Client: My target is an Hsp20/alpha crystallin family protein from Acidobacteriota. The site mixes acidic side chains, hydrophobic patches and exposed strand backbone. How can an antibody cover it while satisfying the polar groups it takes out of water?

The target sequence: MARSINRHFQFVGSSKDVRSGQLWYPAADVYQTPDGWVVKVELAGVSAEDVEIEIDGNVLHIAGCRKDRSCSTGVSYQQMEISYSNFEKTLKFPAIIDGAQVEHEFENGLLIIHLHKRS

The starting Fv: VH: QVQLVQSGAEVKKPGSSVKVSCKASGGSDLKGSVSWVRQAPGQGLEYLGYIIPSFDETNYNEKFKGRVTITADKSTSTAYMELSSLRSEDTAVYYCARLSRRIRLNEPPDLVWGQGTMVTVSS VL: DVVMTQSPLSLPVTLGQPASISCRSSQSLVNSFGLTYLNWFQQRPGQSPRRLIYKVSDLDSGVPDRFSGSGSGTDFTLKISRVEAEDVGVYYCMQSLQLISTFGQGTKLEIK

This is the structural model for those sequences.
Amino acid sequence: MARSINRHFQFVGSSKDVRSGQLWYPAADVYQTPDGWVVKVELAGVSAEDVEIEIDGNVLHIAGCRKDRSCSTGVSYQQMEISYSNFEKTLKFPAIIDGAQVEHEFENGLLIIHLHKRS
Amino acid sequence: QVQLVQSGAEVKKPGSSVKVSCKASGGSDLKGSVSWVRQAPGQGLEYLGYIIPSFDETNYNEKFKGRVTITADKSTSTAYMELSSLRSEDTAVYYCARLSRRIRLNEPPDLVWGQGTMVTVSS
Amino acid sequence: DVVMTQSPLSLPVTLGQPASISCRSSQSLVNSFGLTYLNWFQQRPGQSPRRLIYKVSDLDSGVPDRFSGSGSGTDFTLKISRVEAEDVGVYYCMQSLQLISTFGQGTKLEIK
């Protein structure tokens, strides 16, 4: 009955710290629970209002943007490595997740998505 | 922007069947789940069942199991509900509804209803 | 099946006054993670239903904040702090804990 979850969870491309216009791909962990799944996505500095998810069968797609809210004048940027651009993450599950109850929370820069099997 | 357009009103005789269609338009697919709900004249809402079109997964209200069949055609973005062995008690407005599976995290998932289809069962 | 029972079934209200509708389920609507799946719908005359509230107290998009939901377990309440003319219609509670949802009988709100 074991399913190989690790073979279905792949990063979609890569991004680097060029200031704007590049897509970045956050790190993510997936855990199986007795009642479903938990997904953790590393999204420091991202607000819930700027995140969108889509579930299509066994696929969870996560997309959004990280905004640089610095409104400074008279500053000189010395080192800029944080990506402030659009991001996405696509995760394939070994089972259909379309019918799951979906809940989320943000904790310490992590987006945590709970997928609960309905009874 | 998402709209669900249902087929037109139908008049049926007892013992026959009716098949109501529900087409998604406005550039959206039938992703997520499509539910069917009915409302007899002057009465409340009653849930019939649903389909998850991507996987052709259905679940039916036990009251209607054996008489209701819910299907979908992904190529036309259309869901169908067929009710057989019709009785006068089946006279109702039949609604489809779709819960969006594209979710902004600070907002609830979008829920869209069709306009309803009146089905009249009379001798 | 989970039976949803509403009261009152008819609710005449004076414009500008508060309104309250009760809903009771025959079983707890709390899932294994402590979340409660109780929804409220509004159906205006001649229209399709519209979701007002999901998960007991969360307002749907575009729903005025004069609507509020509360309750726990099996007992739930929809409140309108100040009834307006556009609030006329029938209100339904609905459980979505189980695969097959069930509705209350409806409460008809009218302006007297």
């Amino acid at each position: 009955m074991a399913r190989s979850i690790n073979r279905h969870f792949q990063f979609v491309g890569s991004s680097k710290d060029v200031r704007s216009g590049q897509l970045w791909y956050p790190a993510a962990d997936v855990y199986q629970t007795p009642d479903g799944w938990v997904v953790k996505v590393e999204l420091a500095g991202v607000s819930a209002e700027d995140v969108e998810i889509e579930i299509d069968g066994n696929v969870l797609h996560i997309a959004g943007c990280r905004k640089d809210r610095s409104c400074s004048t008279g500053v000189s940027y010395q080192q800029m490595e944080i990506s402030y651009s659009n991001f996405e993450k696509t995760l394939k599950f070994p089972a259909i997740i379309d019918g799951a109850q979906v809940e989320h929370e943000f904790e310490n820069g992590l987006l945590i998505i709970h997928l609960h099997k309905r009874s | 922007q998402v709209q669900l357009v249902q087929s037109g009103a139908e008049v049926k005789k007892p013992g026959s069947s009716v098949k109501v269609s529900c087409k998604a338009s406005g550039g959206s697919d039938l992703k997520g789940s499509v539910s069917w709900v009915r409302q007899a004249p002057g009465q409340g809402l009653e849930y019939l069942g649903y389909i998850i079109p991507s996987f052709d997964e259905t679940n039916y209200n036990e009251k209607f199991k054996g008489r209701v069949t819910i299907t979908a055609d992904k190529s036309t973005s259309t869901a169908y509900m067929e009710l057989s062995s019709l009785r006068s008690e089946d006279t109702a407005v039949y609604y489809c509804a779709r819960l969006s599976r594209r979710i902004r995290l600070n907002e609830p998932p979008d829920l869209v209803w069709g306009q309803g289809t009146m089905v009249t069962v009379s001798s | 099946d989970v039976v949803m029972t509403q009261s009152p079934l008819s609710l005449p209200v004076t414009l500008g006054q508060p309104a309250s509708i009760s809903c009771r389920s025959s079983q707890s609507l709390v899932n294994s993670f402590g979340l409660t799946y109780l929804n409220w719908f509004q159906q205006r005359p001649g229209q399709s239903p519209r979701r007002l509230i999901y998960k007991v107290s969360d307002l749907d998009s575009g729903v005025p904040d004069r609507f509020s939901g509360s309750g726990s377990g099996t007992d739930f309440t929809l409140k309108i702090s100040r009834v307006e003319a556009e609030d006329v219609g029938v209100y339904y509670c609905m459980q979505s804990l189980q695969l097959i949802s069930t509705f209350g009988q409806g409460t008809k709100l009218e302006i007297k």

Consultant: We can compare each round with the best design so far. All structures and binding effects here are computed predictions rather than measurements. HC and LC denote the antibody's heavy and light chains, and numbering is sequential along each chain.

Client: HC Arg101 pairs backbones with target Ile55, hydrogen-bonds to the backbone of Asp98 and Ala100, and salt-bridges Asp98. How would you describe the impact of HC R101N on binding?

Consultant: Positive, the predictions say, so it carries forward. Asparagine gives up target Asp98 and Ala100 but keeps the pairing and adds a hydrogen bond to Ile55's backbone. A short amide probably suits this strand edge.

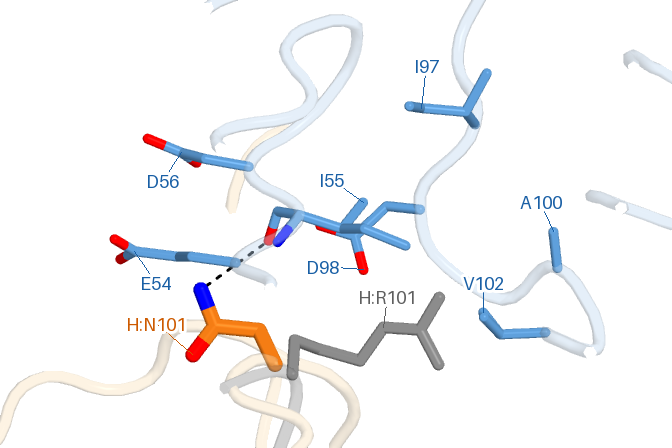
HC R101N, with the old side chain gray, the new one orange, and target residues including Ile55, Asp98 and Ala100 blue. Throughout, dashed lines are the polar contacts of just the one model drawn; the text follows the consensus of the predictions, so the two can differ.

Client: Does HC N101V, replacing that amide at target Ile55, leave the target bound more firmly?

Consultant: No, far less firmly in the model, so asparagine stays. Valine keeps the backbone pairing and rests against target Glu54. Unlike asparagine or arginine, its side chain cannot hydrogen-bond, which may explain the loss.

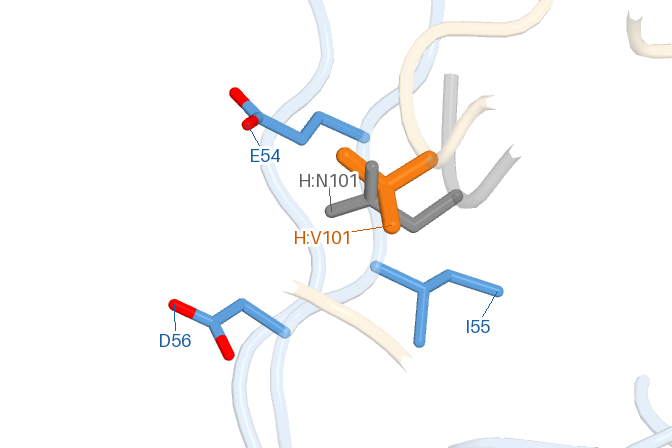
HC N101V beside target Glu54, Ile55 and Asp56.

Client: LC Phe33 lies against target His114 and His116, and LC Lys55 salt-bridges target Glu103. Is LC F33M with LC K55L a stronger or weaker binder?

Consultant: Much weaker, by prediction, and it is dropped. No reliable bound arrangement emerges, so contacts cannot show whether losing the ring or the charge matters more.

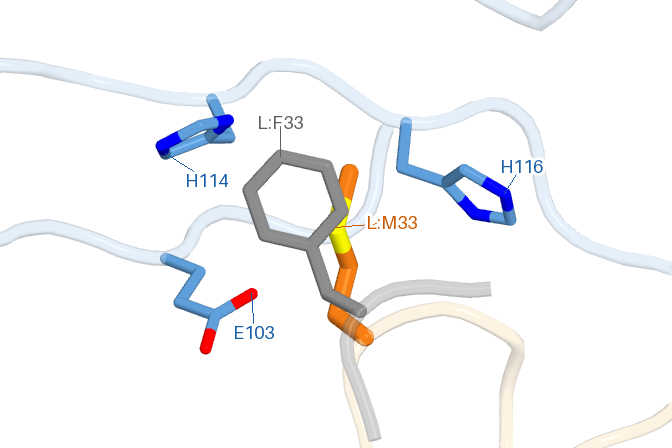
LC F33M near target Glu103, His114 and His116.

Client: HC Arg102 salt-bridges target Glu54, as LC Lys55 does target Glu103. Rate HC R102K with LC K55N: helps, hurts, or neutral?

Consultant: It hurts predicted binding badly, so neither is kept. The complex is too uncertain to read. A shorter reach and a missing positive charge could each matter on this acidic surface.

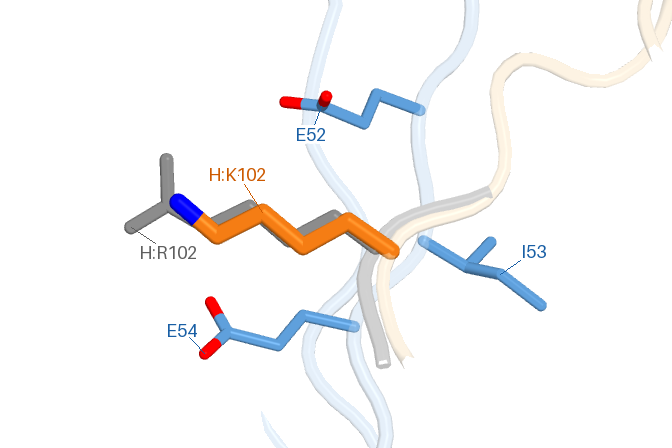
HC R102K beside target Glu52, Ile53 and Glu54.

Client: HC Lys31 forms a salt bridge with target Asp56, and LC Phe33 covers the target's histidine pair. Is HC K31Y with LC F33S an upgrade?

Consultant: No, a large predicted downgrade, and we set it aside. The antibody has no dependable placement. Lost charge pairing and lost packing are both plausible causes.

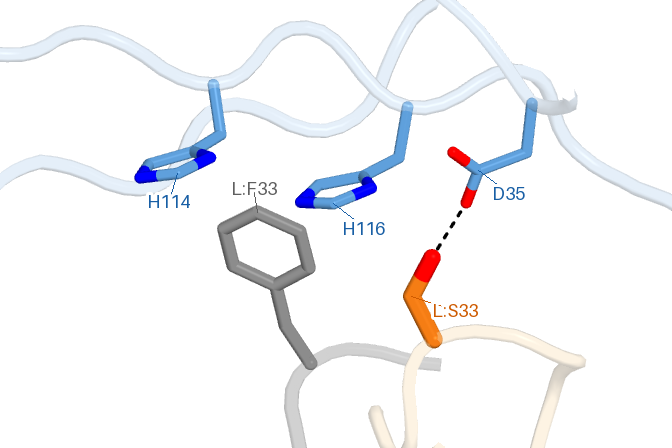
LC F33S near target Asp35, His114 and His116.

Client: LC Tyr37 touches target Gln101 and hydrogen-bonds to Glu103, while LC Leu99 lies on target Arg118 and Ser119. Would LC Y37S with LC L99Y be worth keeping?

Consultant: No, computed binding declines. The new tyrosine retains the packing and adds a backbone hydrogen bond with target Arg118. Serine bonds to target Gln101, but the bond to Glu103 goes, as does LC Asn31's bond to target Gln101. Those losses may outweigh the gains.

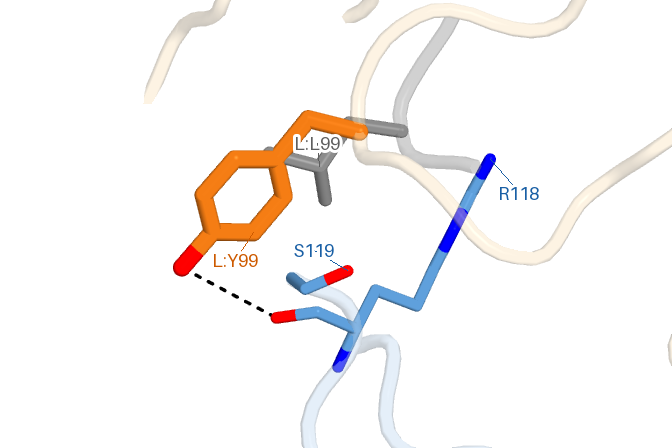
LC L99Y beside target Arg118 and Ser119.

Client: HC Gly32 grazes target Asp98, and LC Ser32 hydrogen-bonds to target Asp35. What is the impact of HC G32E with LC S32H?

Consultant: Strongly negative, as predicted here, so both small residues stay. Without a trustworthy complex, I can only suggest crowding, or repulsion between the new glutamate and the acidic site.

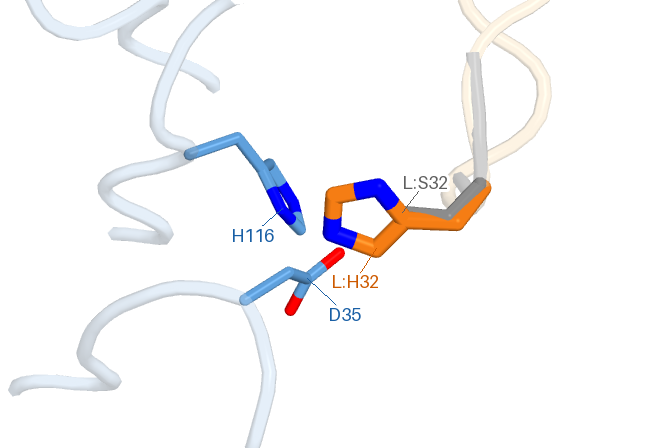
LC S32H near target Asp35 and His116, with the variant laid onto the earlier design's pose.

Client: HC Ser33 has no consistent target contact, and LC Leu35 leans on target Glu103. I'm curious whether HC S33T with LC L35F holds the target more firmly.

Consultant: Yes, more firmly in the model, and both join the best design so far. Threonine brushes target Gly99, the new phenylalanine rests on target Glu103, and LC Phe33 now reaches target Val38. Fuller packing may be responsible, though neither replacement can take the credit alone.

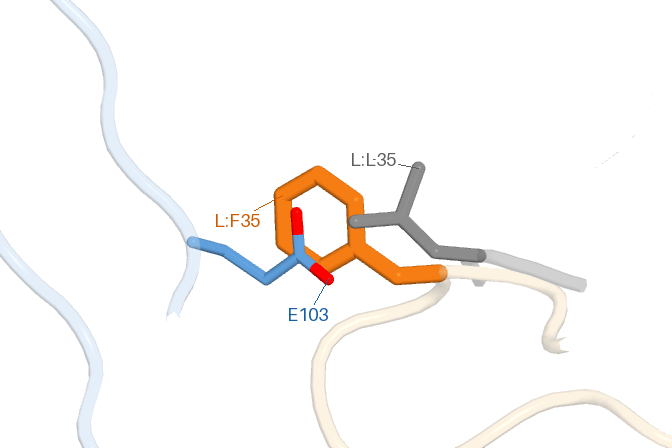
LC L35F beside target Glu103.

Client: HC Lys31 pairs with target Asp56. HC Leu105 nestles among target Ala48, Val51, Ile53, His104 and Leu111, with backbone hydrogen bonds to Val51 and His104. Is HC K31R with HC L105N stronger or weaker?

Consultant: It is predicted to be far weaker, and is dropped. Arginine salt-bridges target Glu54 and Asp56, but asparagine only skims Glu49 and Val51, and HC Ile103 loses its packing against target Ile53. I suspect a polar amide suits the leucine's largely hydrophobic pocket poorly, though the pair does not isolate that effect.

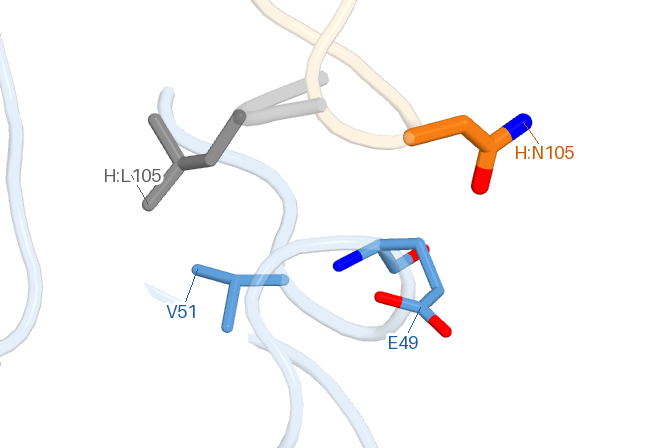
HC L105N near target Glu49 and Val51, with the old binder laid onto the new pose.

Client: HC Gly32 only brushes target Asp98, and HC Arg104 has marginal contact with target Val51 and Glu52. Does HC G32Y with HC R104G help, hurt, or do neither?

Consultant: It hurts severely in the prediction, so we keep neither. No credible binding geometry results, and those faint contacts do not explain why. Removing one glycine and introducing another could alter the loops' shapes.

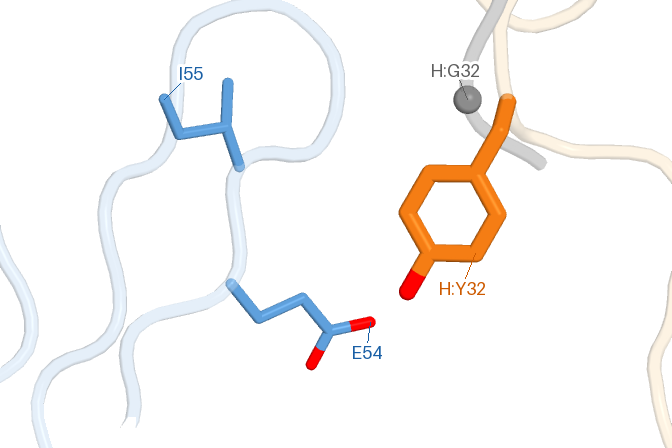
HC G32Y near target Glu54 and Ile55, with the variant laid onto the earlier design's pose.

Client: LC Phe33 contacts target Val38, His114 and His116, and LC Leu97 makes a backbone hydrogen bond with target Gln101. Is LC F33Y with LC L97I an upgrade?

Consultant: No, more of a predicted sidegrade, and it is not adopted. Tyrosine keeps the histidines and trades target Val38 for a hydrogen bond to target Thr33. Isoleucine only grazes target Gln101, Arg118 and Ser119. Gains and losses may cancel.

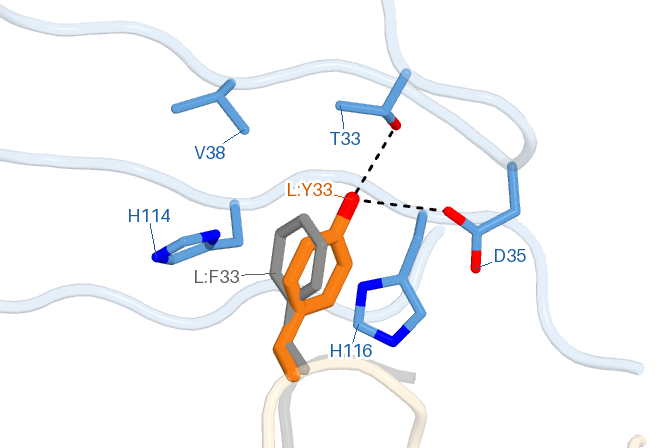
LC F33Y among target Thr33, Asp35, Val38, His114 and His116.

Client: LC Phe33 has those same partners, and LC Phe35 covers target Glu103. Would LC F33T with LC F35N be worth keeping for binding?

Consultant: Not especially; expected binding hardly changes, so both rings stay. Both new residues and LC Asn31 hydrogen-bond to target Glu103, which loses its salt bridge with LC Lys55. Threonine also bonds to target His116 and still touches both histidines. The polar network apparently compensates for what is lost.

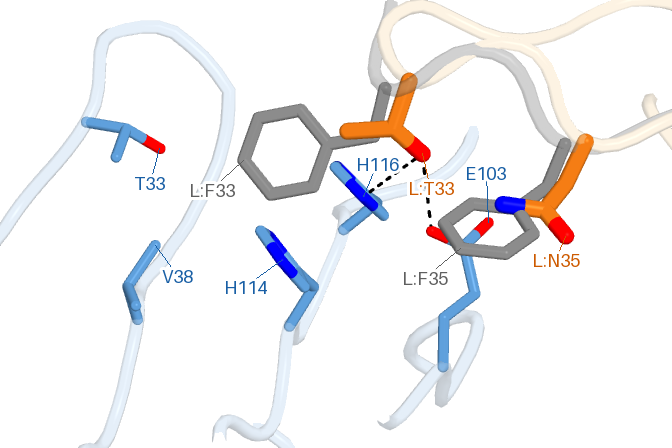
LC F33T and LC F35N near target Val38, Glu103, His114 and His116.

Client: HC Phe55 sits against target Gly57 and Ile96, and LC Lys55 salt-bridges target Glu103. How would you describe the impact of HC F55V with LC K55R?

Consultant: Positive, according to the model, and both carry forward. Valine retains target Ile96, and neighbouring HC Ser54 gains a hydrogen bond to target Asp98. Arginine trades the salt bridge for a bond to target Val102's backbone, while LC Phe33 loses target Val38. The new hydrogen bonds may drive the gain, but each replacement's share is unknown.

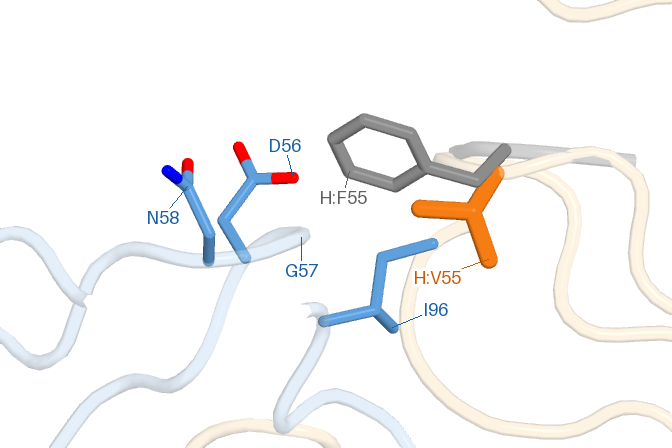
HC F55V beside target Asp56, Gly57, Asn58 and Ile96.

Client: LC Phe33 still lies on target His114 and His116. Does LC F33I leave the target bound more firmly than the best design so far does?

Consultant: No, about as firmly by prediction, so phenylalanine remains. Isoleucine packs against target His114 alone, suggesting that this position does not need an aromatic ring.

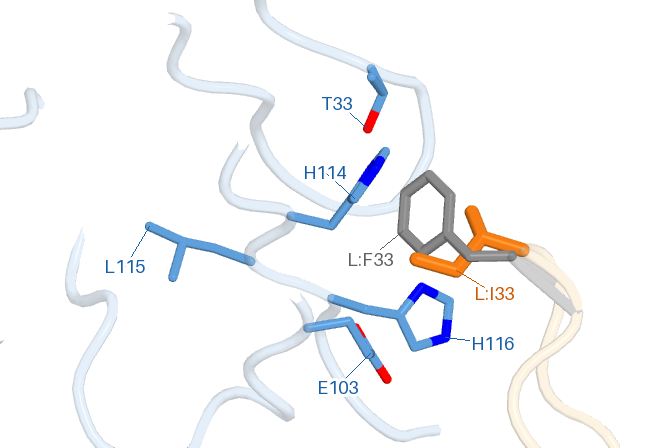
LC F33I near target Thr33, Glu103, His114 and His116.

Client: Which design comes out best overall?

Consultant: The one carrying HC S33T, HC F55V, HC R101N, LC L35F and LC K55R. Its predicted binding is far better than the start's, and its interface is modelled with confidence.

Its sequence: VH: QVQLVQSGAEVKKPGSSVKVSCKASGGSDLKGTVSWVRQAPGQGLEYLGYIIPSVDETNYNEKFKGRVTITADKSTSTAYMELSSLRSEDTAVYYCARLSNRIRLNEPPDLVWGQGTMVTVSS VL: DVVMTQSPLSLPVTLGQPASISCRSSQSLVNSFGFTYLNWFQQRPGQSPRRLIYRVSDLDSGVPDRFSGSGSGTDFTLKISRVEAEDVGVYYCMQSLQLISTFGQGTKLEIK

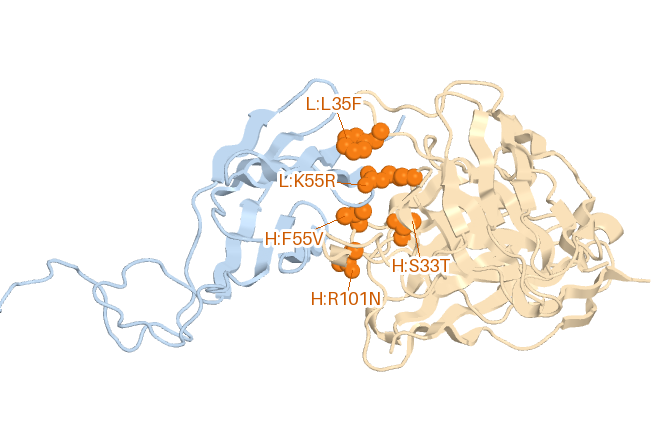
The whole final complex, with the target pale blue, the binder pale orange and side chains that differ from the start as orange spheres.

Client: So what does this target want from a binder?

Consultant: The predictions favor an HC loop that pairs with the target's strand edge: HC Asn101, Ile103 and Leu105 bond backbone to backbone with target Ile55, Ile53 and Val51. At HC 101, a short amide beats arginine and far outdoes valine. The other preferences rest mostly on paired replacements and are less certain: a hydrophobic side chain in the pocket at HC 105, and positive charges at HC 31 and 102 facing target Asp56 and Glu54.

Around that core, they favor HC Thr33 together with LC Phe35, HC Val55 together with LC Arg55, and LC Tyr37 bonded to target Glu103. LC 33 is more forgiving, accepting isoleucine, or tyrosine or threonine alongside another replacement.

They argue against valine at HC 101, a polar residue at HC 105, bulky substitutes for HC Gly32, and neutral residues at LC 55. Both variants neutral at LC 55 fare poorly, although its salt bridge to target Glu103 appears dispensable when other hydrogen bonds form.